# Fitting a minibinder to a DUF1844 domain-containing protein

The binder covered a helix near the start of its target, a bacterial DUF1844 domain-containing protein, and the loop that followed. Both stretches mixed polar and nonpolar side chains.

Target sequence: MEITRSTQLFLSLINSFQMQTMMQLGKLKNPFTDESERDLNAAQVSIDILDMLKEKTANNLNDDEGRFLNQVISDLKLNYVEEKNKDSKAESNGSPEKPEEDTNPEEQTNDDKPEGE

Starting minibinder, 77 residues: SEEDMTIDQLEMKLLTMSFMFIFHGAMLADLIEQLRNSTDPEEREKLERDIRRGKRFLRREARRFERLYRILERKKA

The two are predicted to dock like this:
Amino acid sequence: MEITRSTQLFLSLINSFQMQTMMQLGKLKNPFTDESERDLNAAQVSIDILDMLKEKTANNLNDDEGRFLNQVISDLKLNYVEEKNKDSKAESNGSPEKPEEDTNPEEQTNDDKPEGE
Amino acid sequence: SEEDMTIDQLEMKLLTMSFMFIFHGAMLADLIEQLRNSTDPEEREKLERDIRRGKRFLRREARRFERLYRILERKKA
Repeated sequence: MEITRSTQLFLSLINSFQMQTMMQLGKLKNPFTDESERDLNAAQVSIDILDMLKEKTANNLNDDEGRFLNQVISDLKLNYVEEKNKDSKAESNGSPEKPEEDTNPEEQTNDDKPEGE
Repeated sequence: SEEDMTIDQLEMKLLTMSFMFIFHGAMLADLIEQLRNSTDPEEREKLERDIRRGKRFLRREARRFERLYRILERKKA
């Protein structure tokens, strides 16, 4: 199947985000530590970036590009939920209870968020 | 084997490796910054090991990139 240079770049970019996110999810080893380490906050940011790319490229992708991007996003979201569920089970185990309400940081609204964009 | 890869496969692999160099380079830079700010001897020793492994990994990947690039040049010549 012949693919254009633009499609090669797009698919390669998405593939690299998939590999980065899989390392952040602990599904691929970190080659610096030779261990699988998780950073679920970073993984969520990476998935948000892919969702943003899907939104910004809506109606501008060929079929192969669109299917691949959707497949990668769906797979990473499924793995994210699986990893997040492992944390929820581990934390409810033996926790005495103290379900402090969540501190709603409403009173910190003075930390203004300067510019939203 | 690498010699059996098509031109399209080589180009896609080299592009993916290029993006991953950016990612891994940022990881290395972050570890170096952590080491600069750390005062705990055990943490410093772990950071130094991770930095050495990261440098070794990046050197191997750079040599692999050059090898794949030479194969691609020969196939396009």

All structures here were generated by models, and all effects on binding were predicted from them rather than measured. Each mutant was made from and compared with the best design so far, called the reference.

## Asp50→Tyr/Leu58→Ile

This mutant was predicted to associate more readily than the starting design and became the reference. The start had no reliable placement on the target. Now the binder's second helix met the loop, with Tyr50 against target Thr33 and Ile58 against target Phe32. An aromatic ring offers more packing surface than aspartate, but neither mutation was tested alone.

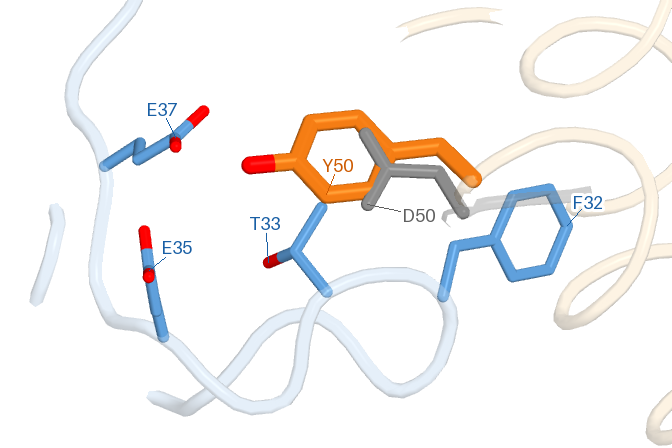
Asp50→Tyr near target Phe32, Thr33, Glu35 and Glu37, with the old side chain gray, the new one orange and target residues blue. Only one of the repeated predictions is pictured each time, with dashes for its possible hydrogen bonds; some don't hold up in repeat predictions, and the text doesn't count them.

## Glu11→His

This first-helix mutation was expected to leave the complex about as stable, and was not kept. Glu11 had grazed target Gln8, whereas histidine rested against it. Binder Met12 gained contacts with target Leu11 and Ser12, but binder Leu15 lost target Arg5, perhaps an even trade.

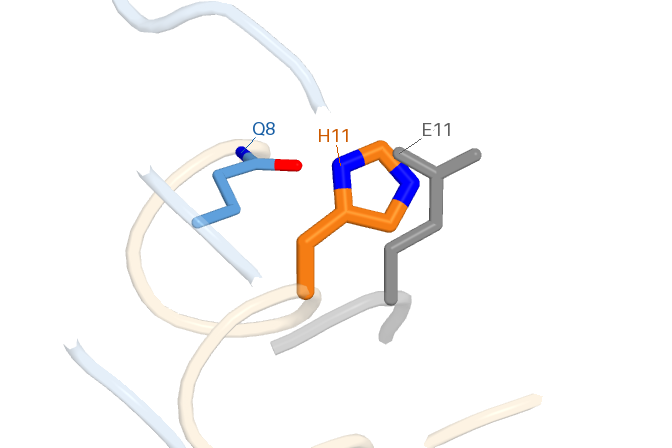
Glu11→His beside target Gln8.

## Met12→Ile

In the model, Met12→Ile disfavored complex formation. Methionine had lain against target Gln8, and with isoleucine the binder could not be placed reliably. A shorter, branched side chain may have lacked the necessary reach.

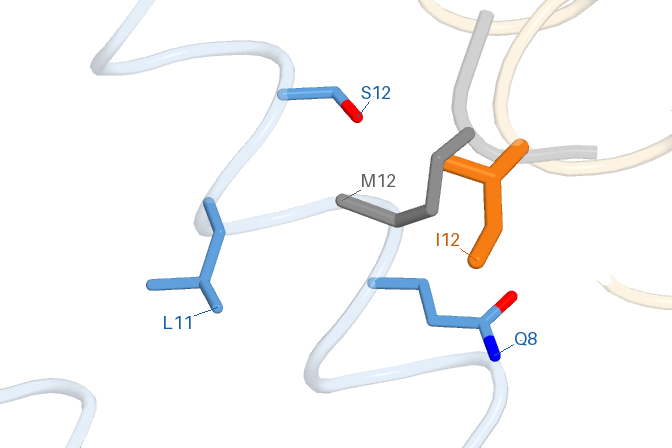
Met12→Ile with target Gln8, Leu11 and Ser12.

## Phe57→Met

The mutant was predicted to bind less readily than the reference. Phe57 had rested on target Pro31, and no dependable bound arrangement survived its replacement. Aromatic faces often stack well on proline, which flexible methionine probably could not imitate.

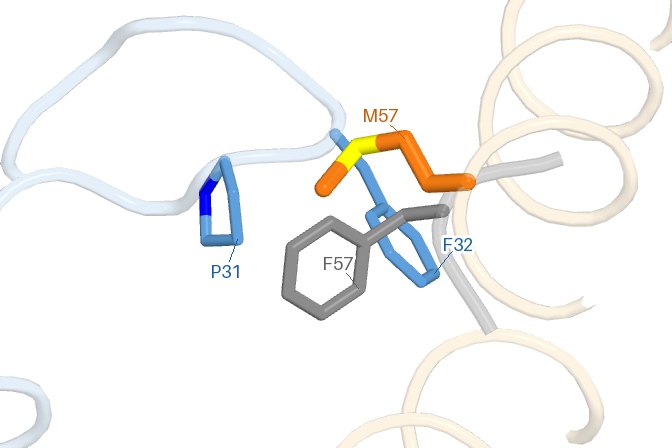
Phe57→Met near target Pro31 and Phe32.

## Leu31→Phe

Leu31→Phe was expected to make little difference to binding, so leucine stayed. Both side chains touched target Phe32, and binder Met12 picked up target Leu11. The larger ring apparently offered no advantage here.

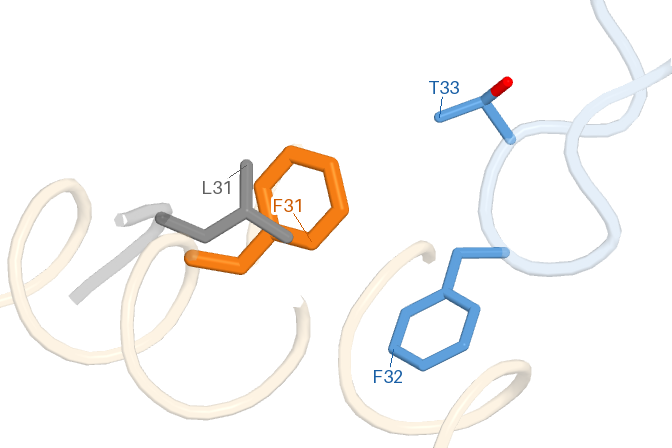
Leu31→Phe beside target Phe32 and Thr33.

## Met20→Trp/Phe23→Tyr

This pair was computed to disfavor the complex. Met20 had covered target Ser16 and Met19, while Phe23 met target Gln20 and Met23. The mutant's position became uncertain. Crowding against the target helix was plausible, although either mutation could have been responsible.

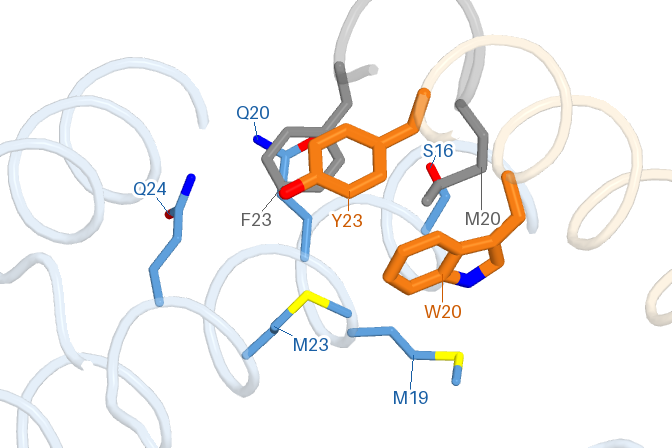
Met20→Trp/Phe23→Tyr with target Ser16, Met19, Gln20 and Met23.

## Phe19→Gln/Phe23→Tyr

This mutant was predicted to associate far less readily than the reference. Phe19 had spanned target Ser12, Leu13 and Ser16, with Phe23 farther along the same helix, and no convincing docking remained. Polar glutamine may have replaced the broad ring poorly, but its effect could not be separated from that of Tyr23.

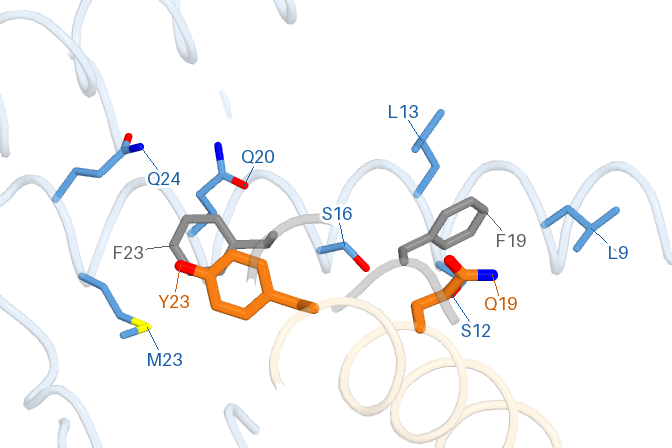
Phe19→Gln/Phe23→Tyr with target Ser12, Leu13, Ser16, Gln20 and Met23.

## Thr16→Ser/Phe57→Val

Together, these mutations were expected to weaken the complex. Thr16 had only brushed target Ser12, Asn15 and Met19, whereas Phe57 sat against target Pro31. The mutant lacked a trustworthy placement. Losing the ring seemed the likelier cause, given Phe57→Met, though serine could have contributed.

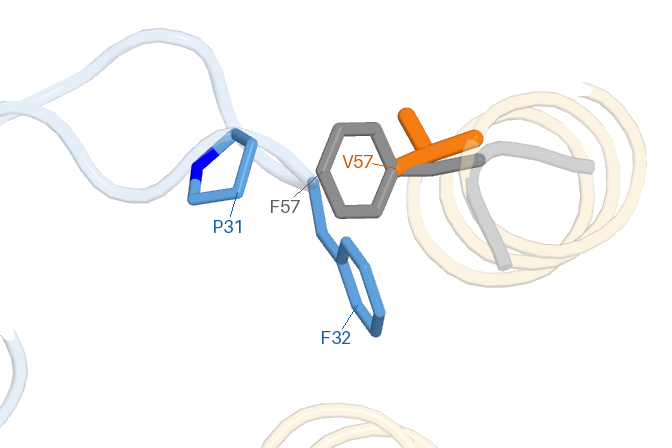
Phe57→Val near target Pro31 and Phe32.

## Phe19→Val

Modelling suggested that Phe19→Val hindered complex formation. Without the ring over target Ser12, Leu13 and Ser16, the binder had no clear position. Valine is also nonpolar, so size or shape probably mattered beyond hydrophobicity.

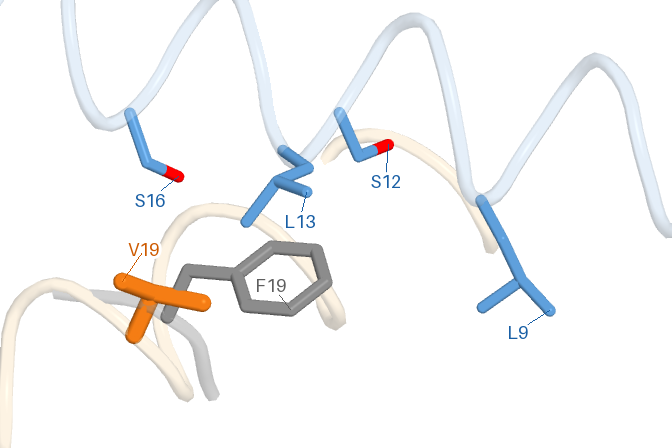
Phe19→Val with target Leu9, Ser12, Leu13 and Ser16.

## Ile58→Met

The mutant was predicted to associate about as readily as the reference, and Ile58 was retained. Either side chain leaned on target Phe32, and binder Met12 added a contact with target Leu11. Position 58 seemed to accept more than one nonpolar shape.

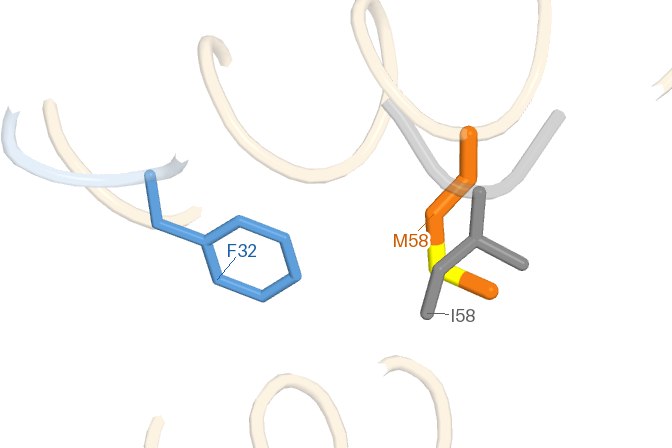
Ile58→Met beside target Phe32.

## His24→Tyr

His24→Tyr was expected to strengthen the complex and was carried forward. Tyrosine, like histidine, met target Phe32, but the binder shifted. Its Met12 gained packing with target Leu11 and a backbone hydrogen bond to target Ser12, which binder Leu15 now touched too. The larger ring may have seated better on Phe32. The Met12 contacts alone were a doubtful explanation, having also appeared with Glu11→His.

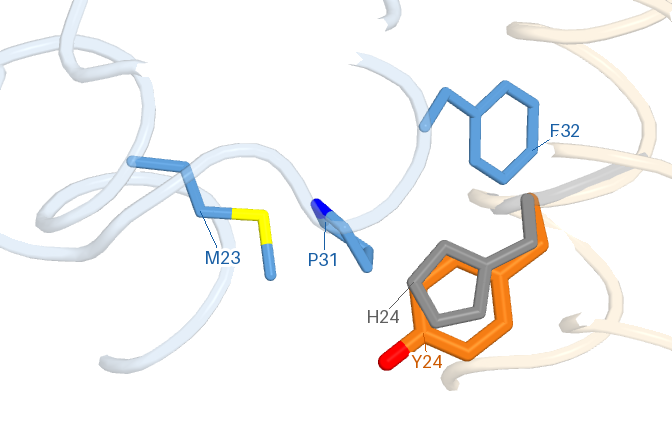
His24→Tyr near target Met23, Pro31 and Phe32, with the old binder overlaid on the new pose.

## Thr16→Ser/Met27→Glu

This pair was computed to strongly disfavor complex formation. Thr16 had skimmed the target helix and Met27 had lain on target Phe32, but the mutant could not be docked with confidence. A negative charge against that nonpolar ring was a plausible cause, although neither mutation was isolated.

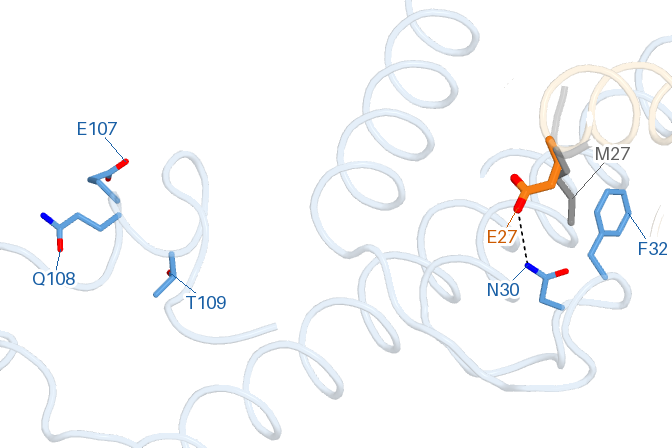
Met27→Glu with target residues including Asn30 and Phe32.

## Met20→Tyr

The mutant was predicted to bind less readily than the reference. Methionine had touched target Ser16, Met19 and Gln20; tyrosine kept the first two and hydrogen-bonded to target Asn15. The binder moved, however, and its Met12 lost the bond to target Ser12, its Leu15 left target Arg5, and its Tyr24 left target Phe32. Accommodating the rigid ring apparently cost more than the new hydrogen bond returned.

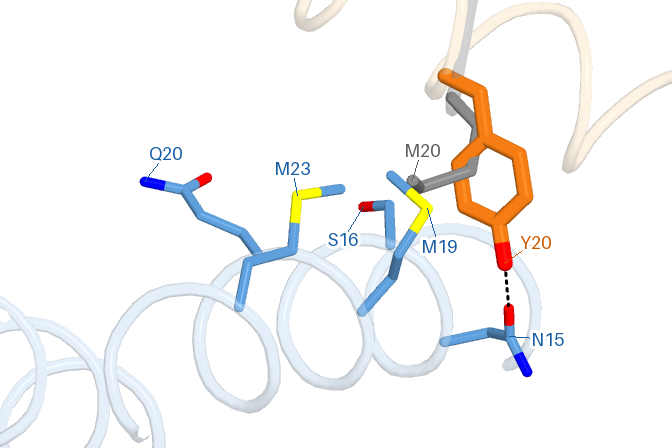
Met20→Tyr with target Asn15, Ser16, Met19 and Gln20.

## Phe57→Tyr

Phe57→Tyr was expected to stabilize the complex, and this mutant became the reference. The ring remained against target Pro31 and Phe32. Elsewhere, binder Met20 reached target Met23, binder Met27 reached target Asn30, and binder Arg49 formed a salt bridge with target Asp34. The added hydroxyl had no evident hydrogen-bond partner on the target, so its benefit may have been indirect.

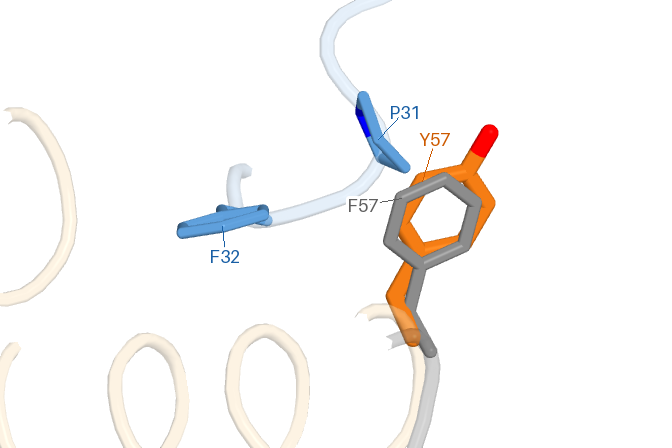
Phe57→Tyr near target Pro31 and Phe32.

## Met12→Ile with Tyr24 and Tyr57 present

In this background, Met12→Ile was again computed to disfavor the complex. Isoleucine kept target Gln8 and the backbone hydrogen bond to target Ser12 but lost target Leu11, consistent with shorter reach. The contacts gained with Tyr57 also disappeared, and new packing on target Ile3, Gln8 and Asn15 apparently did not compensate.

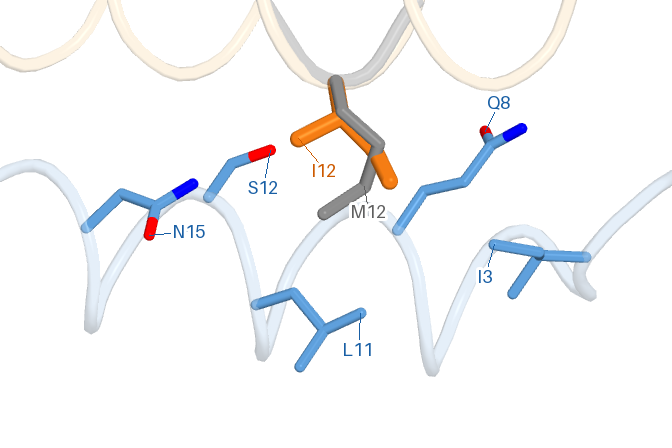
Met12→Ile near target Gln8, Leu11 and Ser12, with the old binder overlaid on the new pose.

## Phe23→Val

The mutant was predicted to associate less readily than the reference. Valine still touched target Gln20, but binder Met20, Met27 and Tyr50 lost target Met23, Asn30 and Phe32, respectively. The ring's bulk may have helped hold the wider interface in register.

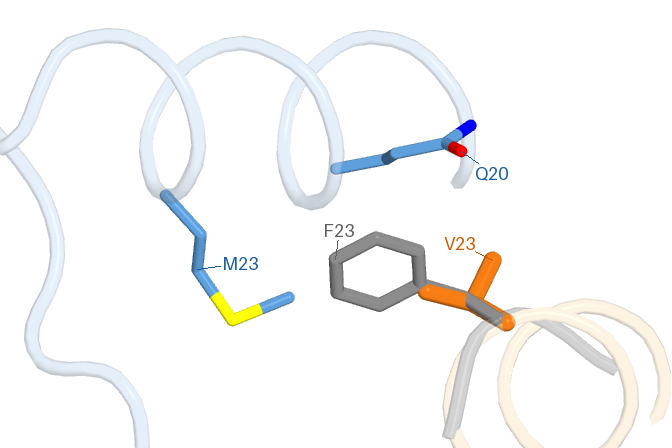
Phe23→Val near target Gln20 and Met23, with the old binder overlaid on the new pose.

## Tyr24→Phe

Tyr24→Phe was expected to leave binding essentially unchanged, so tyrosine stayed. Both rings contacted target Met23 and Phe32. Phenylalanine added target Pro31, while binder Tyr57 lost Phe32. This suggested that the six-membered ring mattered more than its hydroxyl.

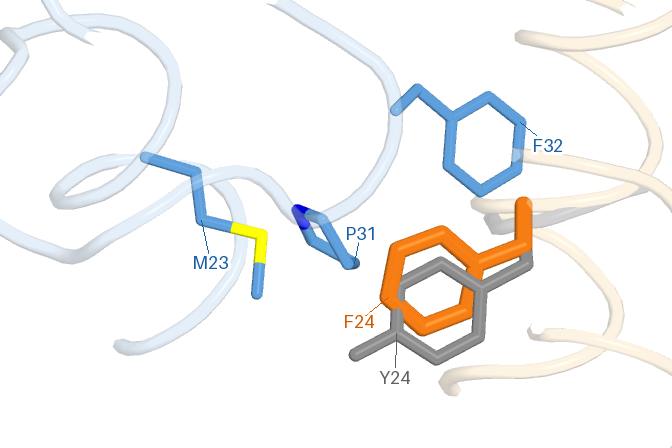
Tyr24→Phe with target Met23, Pro31 and Phe32.

## Phe19→Ile

In the model, Phe19→Ile strongly disfavored complex formation. Isoleucine retained target Leu13 and Ser16 but missed Ser12, and the contacts gained with Tyr57, including the salt bridge, were lost. As with valine, a branched side chain seemed a poor substitute for a flat ring.

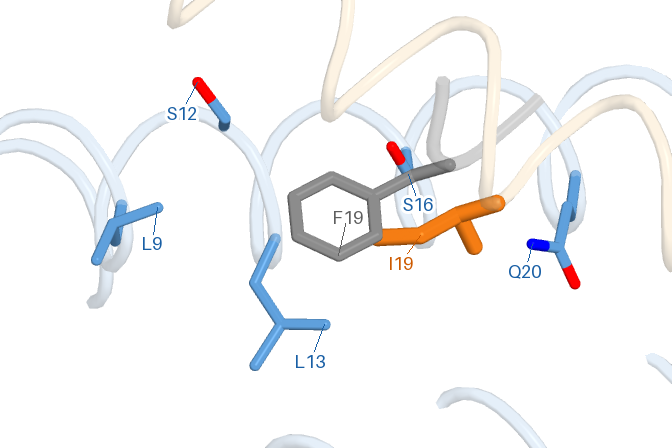
Phe19→Ile near target Ser12, Leu13 and Ser16, with the old binder overlaid on the new pose.

## What this target wants from a binder

The best design carried His24→Tyr/Asp50→Tyr/Phe57→Tyr/Leu58→Ile. It was predicted to bind far better than the start, with a confidently modelled interface.

Final sequence: SEEDMTIDQLEMKLLTMSFMFIFYGAMLADLIEQLRNSTDPEEREKLERYIRRGKRYIRREARRFERLYRILERKKA

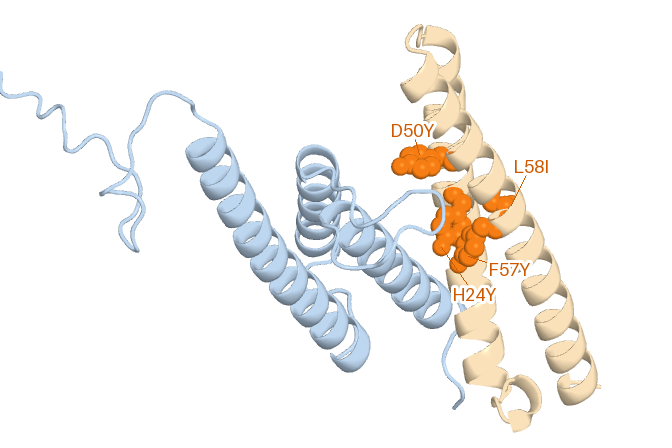
The final complex, with the target pale blue, the binder pale orange and side chains that differ from the start as orange spheres.

Along the target helix, the predictions favored flexible methionines at binder positions 12 and 20 and phenylalanines at 19 and 23. Binder Leu15 added packing, while Glu11 and Thr16 hydrogen-bonded to target Gln8 and Asn15.

At the loop, they favored enclosing target Phe32 in aromatic and nonpolar side chains: tyrosine or phenylalanine at binder position 24, tyrosine at 57, and isoleucine or methionine at 58, alongside Met27 and Leu28. At the acidic edge, binder Tyr50 hydrogen-bonded to target Asp34 and Glu37, and binder Arg49 and Arg53 formed salt bridges with Asp34.

The predictions argued against branched aliphatic replacements at binder positions 12, 19 and 23, a bulky ring at 20, and losing the ring at 57. Glutamate at 27 also looked unfavorable, though it was tested only in a pair.